This site asks a binder to solve two chemical problems at once. One part of the target is greasy and aromatic, with Y37, P39, Y40 and P47 on loops and L52 and I56 on a helix. Close by lie the positive charges of R12, K55 and R122 and the polar pair S13 and T14. A good partner must bury the first group without leaving the second unsatisfied.

The target is a bacterial SpoU-type tRNA/rRNA methyltransferase domain-containing protein, and the binder is a 70-residue minibinder. Every structure and every change in binding described here is computed by a prediction model; none has been measured in the lab.

Target sequence: MKDIVLIAHNIRSTHNVGSLLRTAECLGVNDVYLTGYTPYPKIADDPRLPHLANKIHNQIAKTSLGAEQYLQIIANQSLSGCINVLKRRGYEIVGLEQTNDSIDILDFKPPKALALIVGNERYGIDNDTLKLCDKVIQIPMKGRKESLNVVQATAVALYGISYLKTTFSIPNKA

Starting binder sequence: MTEKEKKDLAEKFEEQFKEIVKSYDDIEDIEQRLNFVIMVANVEFEDKDDEPEGKKLIKKAEEYLEKRKQ

This is the structural model for those sequences.
Amino acid sequence: MKDIVLIAHNIRSTHNVGSLLRTAECLGVNDVYLTGYTPYPKIADDPRLPHLANKIHNQIAKTSLGAEQYLQIIANQSLSGCINVLKRRGYEIVGLEQTNDSIDILDFKPPKALALIVGNERYGIDNDTLKLCDKVIQIPMKGRKESLNVVQATAVALYGISYLKTTFSIPNKA
Amino acid sequence: MTEKEKKDLAEKFEEQFKEIVKSYDDIEDIEQRLNFVIMVANVEFEDKDDEPEGKKLIKKAEEYLEKRKQ
Repeated sequence: MKDIVLIAHNIRSTHNVGSLLRTAECLGVNDVYLTGYTPYPKIADDPRLPHLANKIHNQIAKTSLGAEQYLQIIANQSLSGCINVLKRRGYEIVGLEQTNDSIDILDFKPPKALALIVGNERYGIDNDTLKLCDKVIQIPMKGRKESLNVVQATAVALYGISYLKTTFSIPNKA
Repeated sequence: MTEKEKKDLAEKFEEQFKEIVKSYDDIEDIEQRLNFVIMVANVEFEDKDDEPEGKKLIKKAEEYLEKRKQ
């Protein structure tokens, strides 16, 4: 079974964060990193004023529907620090973004352990973050719209990587 | 939120941005502080989409950080 970590970097919307948490939990992700200015639910030793932390938590909960209780949520840490720890633990860092060099997800061969980075609702993943990725994958669009929103794209990517193994051809280990 | 309340809130966040970039020199410290300001701005302006104040602040802050790193 694949070990997939989700990194949501610079997400603006509490509603999108809650939806990402629910999507991740339902699709078998255990660890979610909320980095940059991504709003996050209440954490131990929360640095935010209590009423602000409660407000943000409650707004996220409206769309997460309790999923955060079943996830390891890592927040209030630098993206580069999180990536360095994950790389030392053997995770391949994969960005979900349309770039000139991105790999069609249908051609992507997922490793046993990977961390999937998804980015800002409008601007996607910034160039400094893309430079930290080992690979960048994209979802090809067949319709008139140029992109899916971040929650939709994350769900498609996680489902494809996790469930459509025969499509992605996972090597058998020795 | 009224138009006056949106304007007052946007001015508050812009003042916070200016103070952070003026008061601190370490890029990691600046980034950490700006991330909190941007998070709060995004939450305060989240209901409606039509508005540019939080979005302008986010873009301004990202551009500042990228220029300082390079």

The starting binder works mainly through its second helix. Its M39 packs against target Y37, P39, Y40 and I56, its F36 against P47, and its N35 against G36 and Y37. Its E44 forms a salt bridge with target K55, while E46 hydrogen-bonds to S13 and T14. The third helix adds I58 and E62 beside Y37. This is the first working design.

### Mutant 1: N42E and E62F

This double mutant is strongly disfavored by the calculation, and the working design stays as it is. In the working design, binder N42 packs on target R12 and E62 on Y37. The model cannot place the mutant reliably, so its new contacts are unknown. Glutamate should suit an arginine and phenylalanine a tyrosine, so simple pairing does not explain the result.

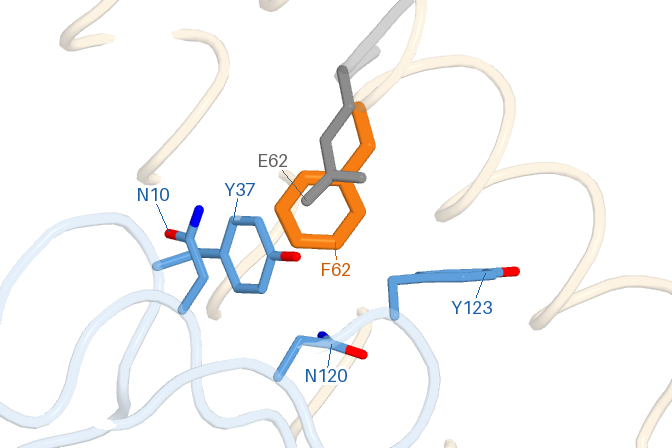
Close-up of E62F, laid onto the earlier design's pose, with the old side chain in gray, the new one in orange and target residues N10, Y37, N120 and Y123 in blue. Throughout, dashed lines are the polar contacts of just the one model drawn; a bond that most other predictions lack is treated as absent in the text.

### Mutant 2: Q32N and M39K

Predicted binding is greatly reduced, so neither mutation is kept. Binder Q32 sits at the edge, only just reaching target N76, whereas M39 lies among Y37, P39, Y40 and I56. The mutant has no trustworthy pose. A likely reason is that lysine brings a charge into a nonpolar pocket that methionine fills well, though Q32N changes alongside it.

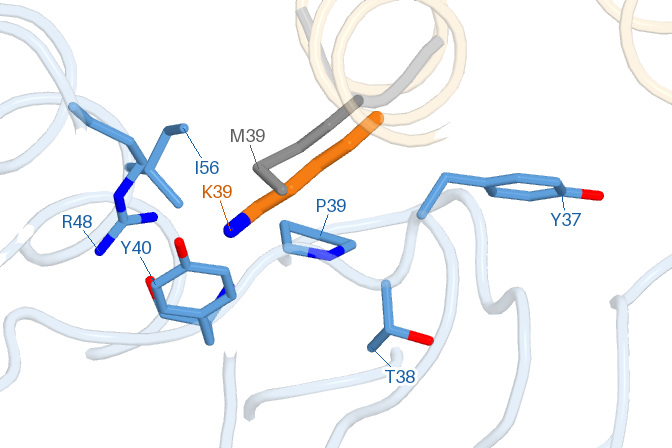
Close-up of M39K, laid onto the earlier design's pose, with target residues Y37, T38, P39, Y40, R48 and I56.

### Mutant 3: V43R and E46I

The modelled interface deteriorates badly, and the working design is retained. Binder V43 packs on target I56, and E46 hydrogen-bonds to S13, T14 and the backbone of H15. Again the model settles on no dependable arrangement. Isoleucine cannot replace E46's hydrogen bonds, and arginine puts a positive charge near target K55; either could contribute, and the pair does not separate them.

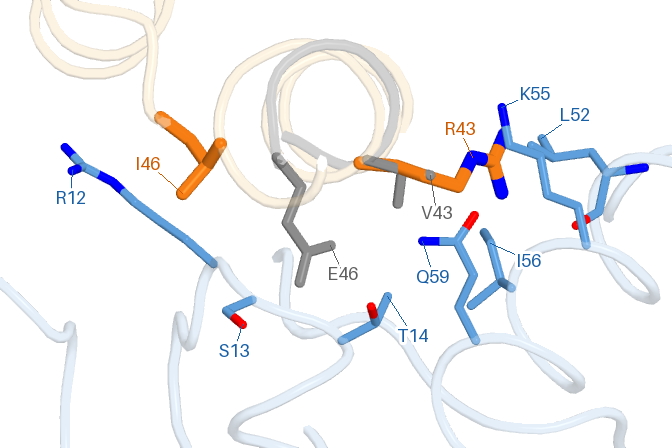
Close-up of V43R and E46I, laid onto the earlier design's pose, with target residues R12, S13, T14, L52, K55, I56 and Q59.

### Mutant 4: V40E and K59E

This mutant is predicted to bind better and becomes the working design. Binder V40 makes only marginal contact with target L52, and K59 is similarly peripheral to Y123. After mutation, E40 packs on L52 and E59 hydrogen-bonds to Y123. The added contacts may account for the gain, but the share owed to each mutation is unknown.

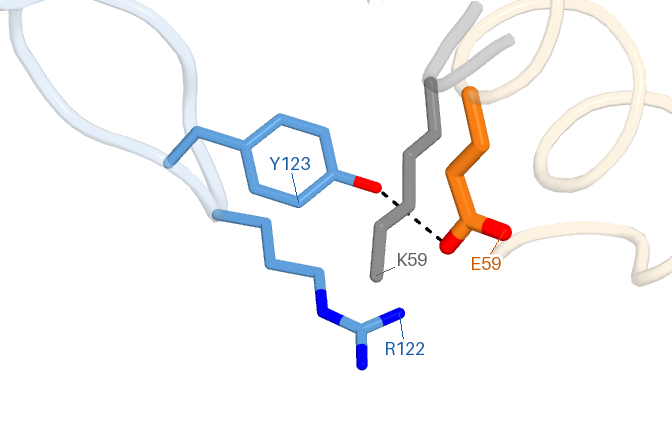
Close-up of K59E, with target residues R122 and Y123.

### Mutant 5: E40N and E44L

Predicted binding is reduced, and both glutamates stay. N40 still packs on target L52, as E40 does. The clearer change is at 44, where the salt bridge to target K55 gives way to leucine packing on L52 and K55. Losing a charge partner for that lysine is a plausible cause, although E40N may also contribute.

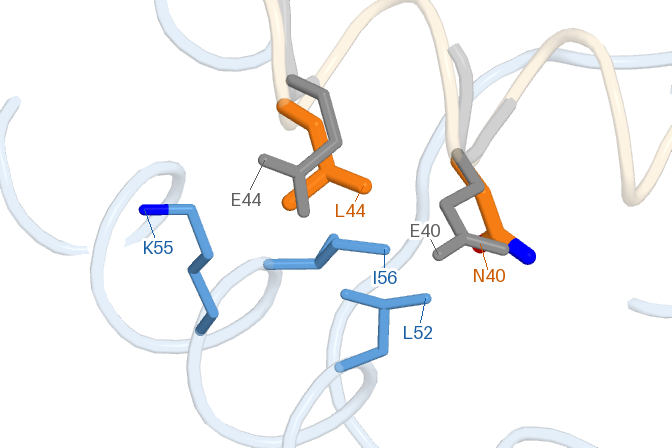
Close-up of E40N and E44L, with target residues L52, K55 and I56.

### Mutant 6: V21I and N42L

The calculation disfavors this pair, which is not carried forward. Position 21, on the binder's first helix, has no steady target contact before or after. L42 still packs on target R12, but M39 loses Y37 and E46 loses S13, while V43 gains L52. An aliphatic side chain is probably a poorer neighbor for a charged arginine than polar asparagine is.

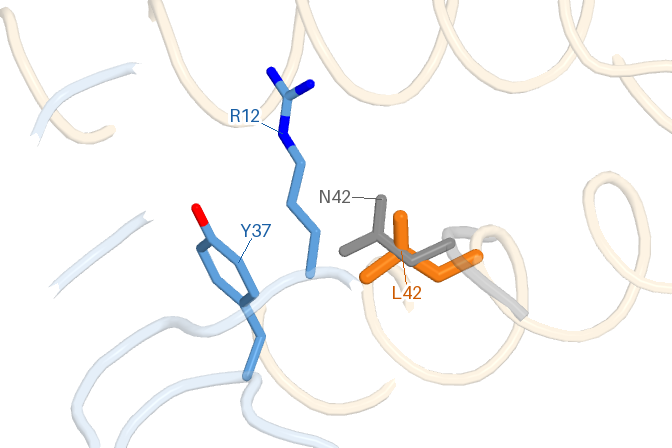
Close-up of N42L, with target residues R12 and Y37.

### Mutant 7: V43T and K55D

The modelled interface improves, and this mutant is the new working design. T43 keeps its packing on target I56 and adds a hydrogen bond to target K55. The binder's own K55 touches nothing steadily, but D55 forms salt bridges with target R12 and R122. Opposite charges offer a natural explanation. The gain comes even though E46 loses its contacts with S13 and the T14 backbone, and the two mutations are not separated.

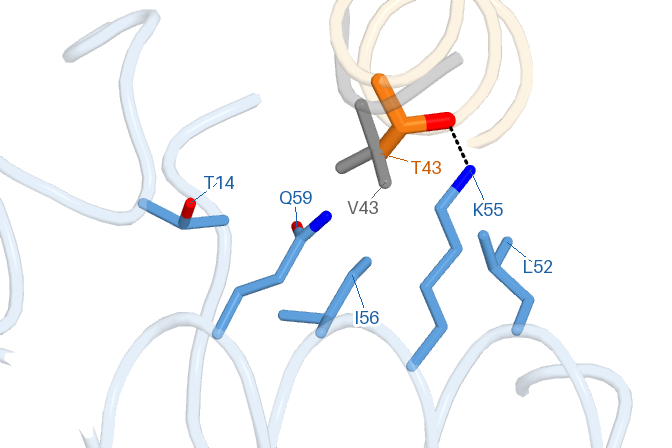
Close-up of V43T, with target residues T14, L52, K55, I56 and Q59.

### Mutant 8: E51Y and G54E

This mutant is predicted to bind worse, so the working design is unchanged. Binder E51 packs on target R12; Y51 has no steady contact. E54 does gain a salt bridge with R12, yet T43 loses its hydrogen bond to target K55. The new charge pair may simply fail to make up for what is lost elsewhere.

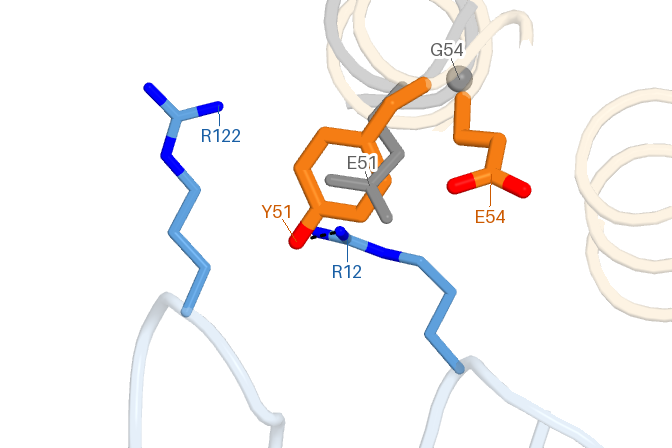
Close-up of E51Y and G54E, with target residues R12 and R122.

### Mutant 9: N42T and E59R

Predicted binding is essentially unchanged, and the mutant is not adopted. T42 still packs on target R12. R59 gives up the hydrogen bond to Y123 and most of the contact there. Binder Q32 and T43 also lose hydrogen bonds, to N76 and K55, while E46 regains S13 and the T14 backbone. These gains and losses may roughly cancel.

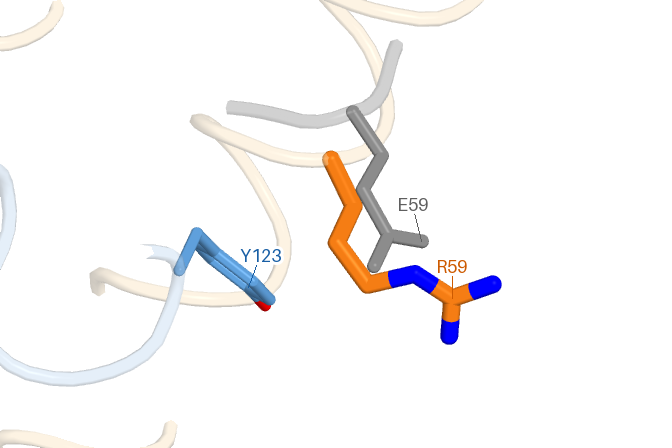
Close-up of E59R, with target residue Y123.

### Mutant 10: M39N and D55E

The calculation disfavors this combination by a wide margin, and it is dropped. M39 packs on target P39, Y40 and I56, and D55 bridges R12 and R122. No reliable pose emerges for the mutant. D55E preserves the negative charge, so the swap of a greasy side chain for polar asparagine is the likelier problem, but the pairing leaves this unproven.

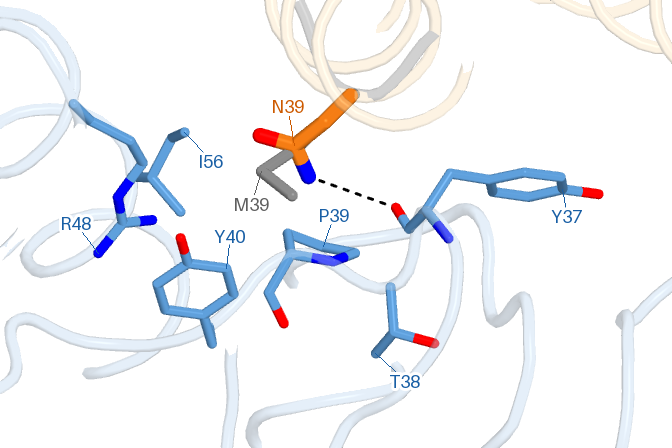
Close-up of M39N, with target residues Y37, T38, P39, Y40, R48 and I56.

### Mutant 11: M39I and E51D

Predicted binding falls sharply, and M39 and E51 remain. I39 packs on target Y37, T38 and P39 but no longer on Y40 or I56. D51, meanwhile, gains a salt bridge with R12 and a hydrogen bond to it through its own backbone. Isoleucine is hydrophobic but shorter than methionine, so reduced reach is a reasonable suspect. F36 also loses R48, and E59 loses its hydrogen bond to Y123.

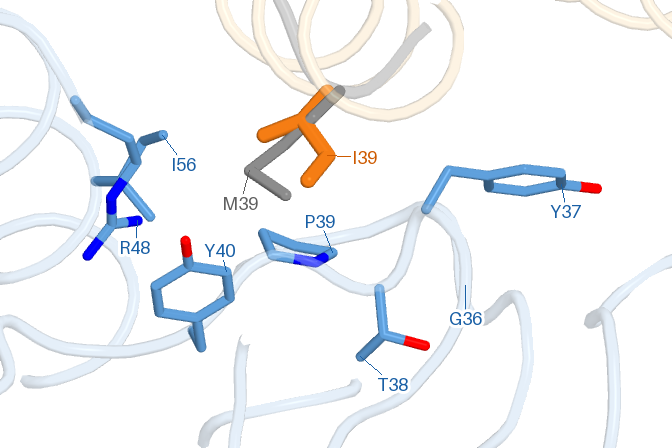
Close-up of M39I, with target residues G36, Y37, T38, P39, Y40, R48 and I56.

### Mutant 12: N35L and N42D

This pair is predicted to bind far worse, leaving the working design in place. L35 keeps Y37 but loses target G36. D42 converts packing on R12 into a salt bridge, and the hydrogen bond to Y123 passes from E59 to D55. Those contacts do not explain so large a drop; a new salt bridge is evidently no guarantee of a better prediction.

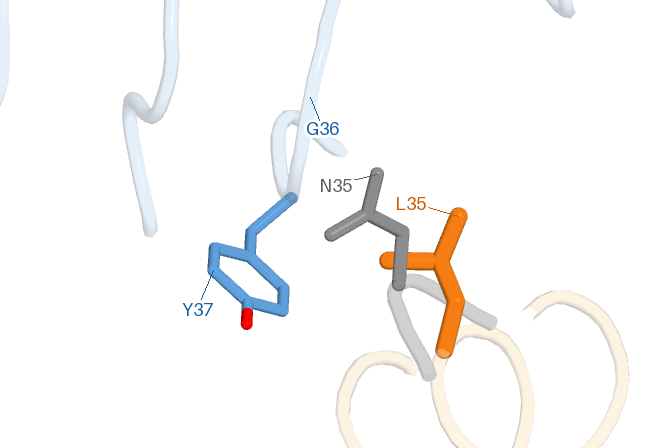
Close-up of N35L, with target residues G36 and Y37.

### Mutant 13: E40D and D55R

The modelled interface deteriorates severely, and neither mutation is retained. D40 still packs on target L52, but R55 has no steady partner where D55 bridges R12 and R122. E46 recovers its contacts with S13 and the T14 backbone, without rescuing the result. Like-charge repulsion between R55 and the target arginines is a plausible cause.

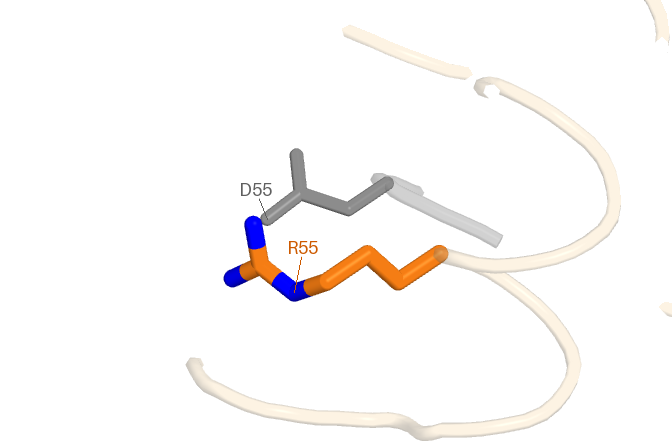
Close-up of D55R, with the old binder laid onto the new pose and no target residue close enough to be drawn.

### Mutant 14: N42E and D55I

The calculation strongly disfavors this mutant, so N42 and D55 stay. The model again offers no pose to rely on. Isoleucine has no charge with which to replace D55's salt bridges to target R12 and R122, which may explain part of the loss. N42E, however, also features in the first mutant, which fails similarly in the model, so it may share the blame.

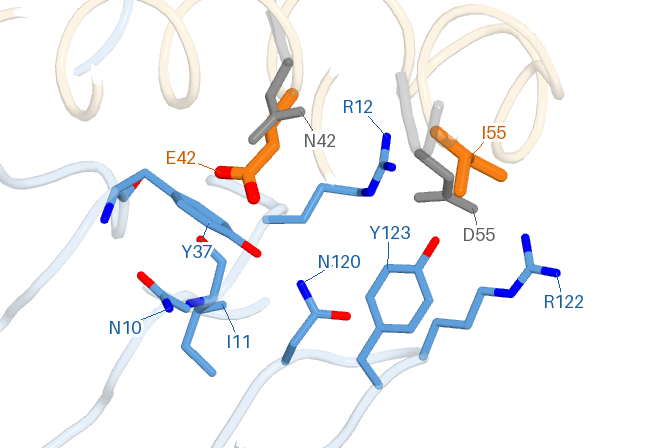
Close-up of N42E and D55I, laid onto the earlier design's pose, with target residues N10, I11, R12, Y37, N120, R122 and Y123.

### Mutant 15: K48V and P52D

Predicted binding is improved, and both mutations enter the working design. Position 48 has no steady target contact before or after. P52 has none either, but D52 forms a salt bridge with target R122, a sensible match of charges. E46 also regains S13 and the T14 backbone, while T43 loses its hydrogen bond to target K55. The contacts point toward P52D, but K48V is not tested apart from it.

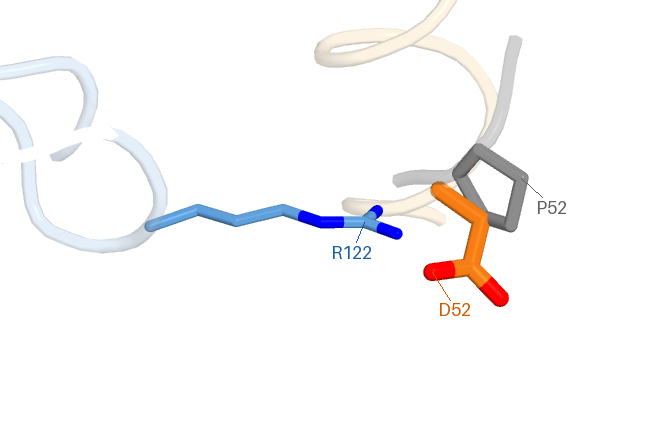
Close-up of P52D, with target residue R122.

### Mutant 16: T43L and E46S

This mutant is predicted to bind worse and is not carried forward. L43 still packs on target K55 and I56. S46, however, makes no steady contact, whereas E46 hydrogen-bonds to S13, T14 and H15. Serine is probably too short to replace it. Salt bridges from binder D47 to target K55 and from E51 to R12 disappear too, despite new hydrogen bonds to R12 from N42 and the backbone of F45.

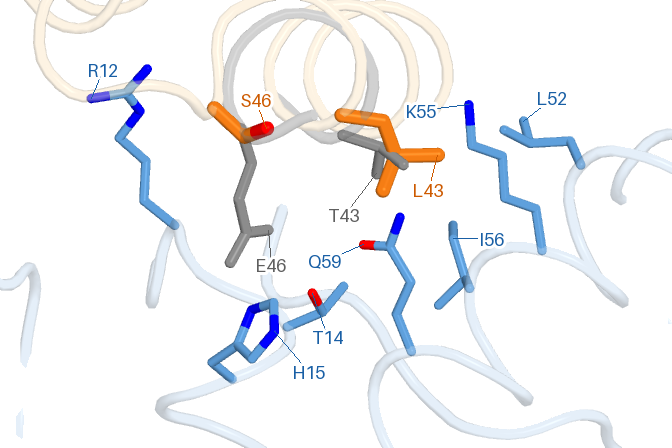
Close-up of T43L and E46S, with target residues R12, T14, H15, L52, K55, I56 and Q59.

### What this target wants from a binder

The best design of the run is therefore the K48V and P52D mutant, which also carries V40E, K59E, V43T and K55D. It is predicted to bind far better than the starting binder, with a confidently modelled interface.

Final binder sequence: MTEKEKKDLAEKFEEQFKEIVKSYDDIEDIEQRLNFVIMEANTEFEDVDDEDEGDKLIEKAEEYLEKRKQ

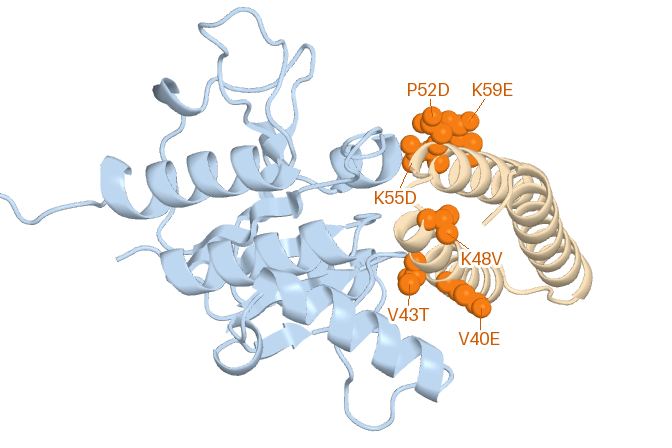
The whole final complex, with the target in pale blue, the binder in pale orange and the side chains that differ from the start as orange spheres.

The predictions favor a greasy center with acidic surroundings. At the center, binder position 39 wants a long, flexible, nonpolar side chain against P39, Y40 and I56: lysine, asparagine and isoleucine all accompany large predicted losses, though always with a second mutation. F36 and I38 extend this surface toward P47, R48 and Y37. N35 packs on G36 and Y37, and leucine there appears in a much worse pair.

Around that center, acids answer the target's basic residues. E44 and D47 pair with K55, E51 with R12, D52 with R122, and D55 with both arginines. At position 55, aspartate arrives with a gain, while arginine, isoleucine and even glutamate occur in far worse mutants. E46 serves the polar S13, T14 and H15, and neither isoleucine nor serine looks like an adequate substitute.

Negative charge is not a universal remedy, however. At position 42, glutamate and aspartate appear only in far worse pairs, leucine in a worse one, and threonine in one that comes out level; a small, uncharged polar residue is the safer choice. Threonine at 43 and glutamate at 40 belong to improved mutants, but their separate effects are unresolved. Position 59 seems tolerant, since E59R comes with no clear change.

The predictions therefore advise against polar or shortened side chains at 39, positive charge facing R12 and R122, and giving up E46. They also caution against judging a mutation by one new salt bridge, because several mutants gain one and still score worse in the model.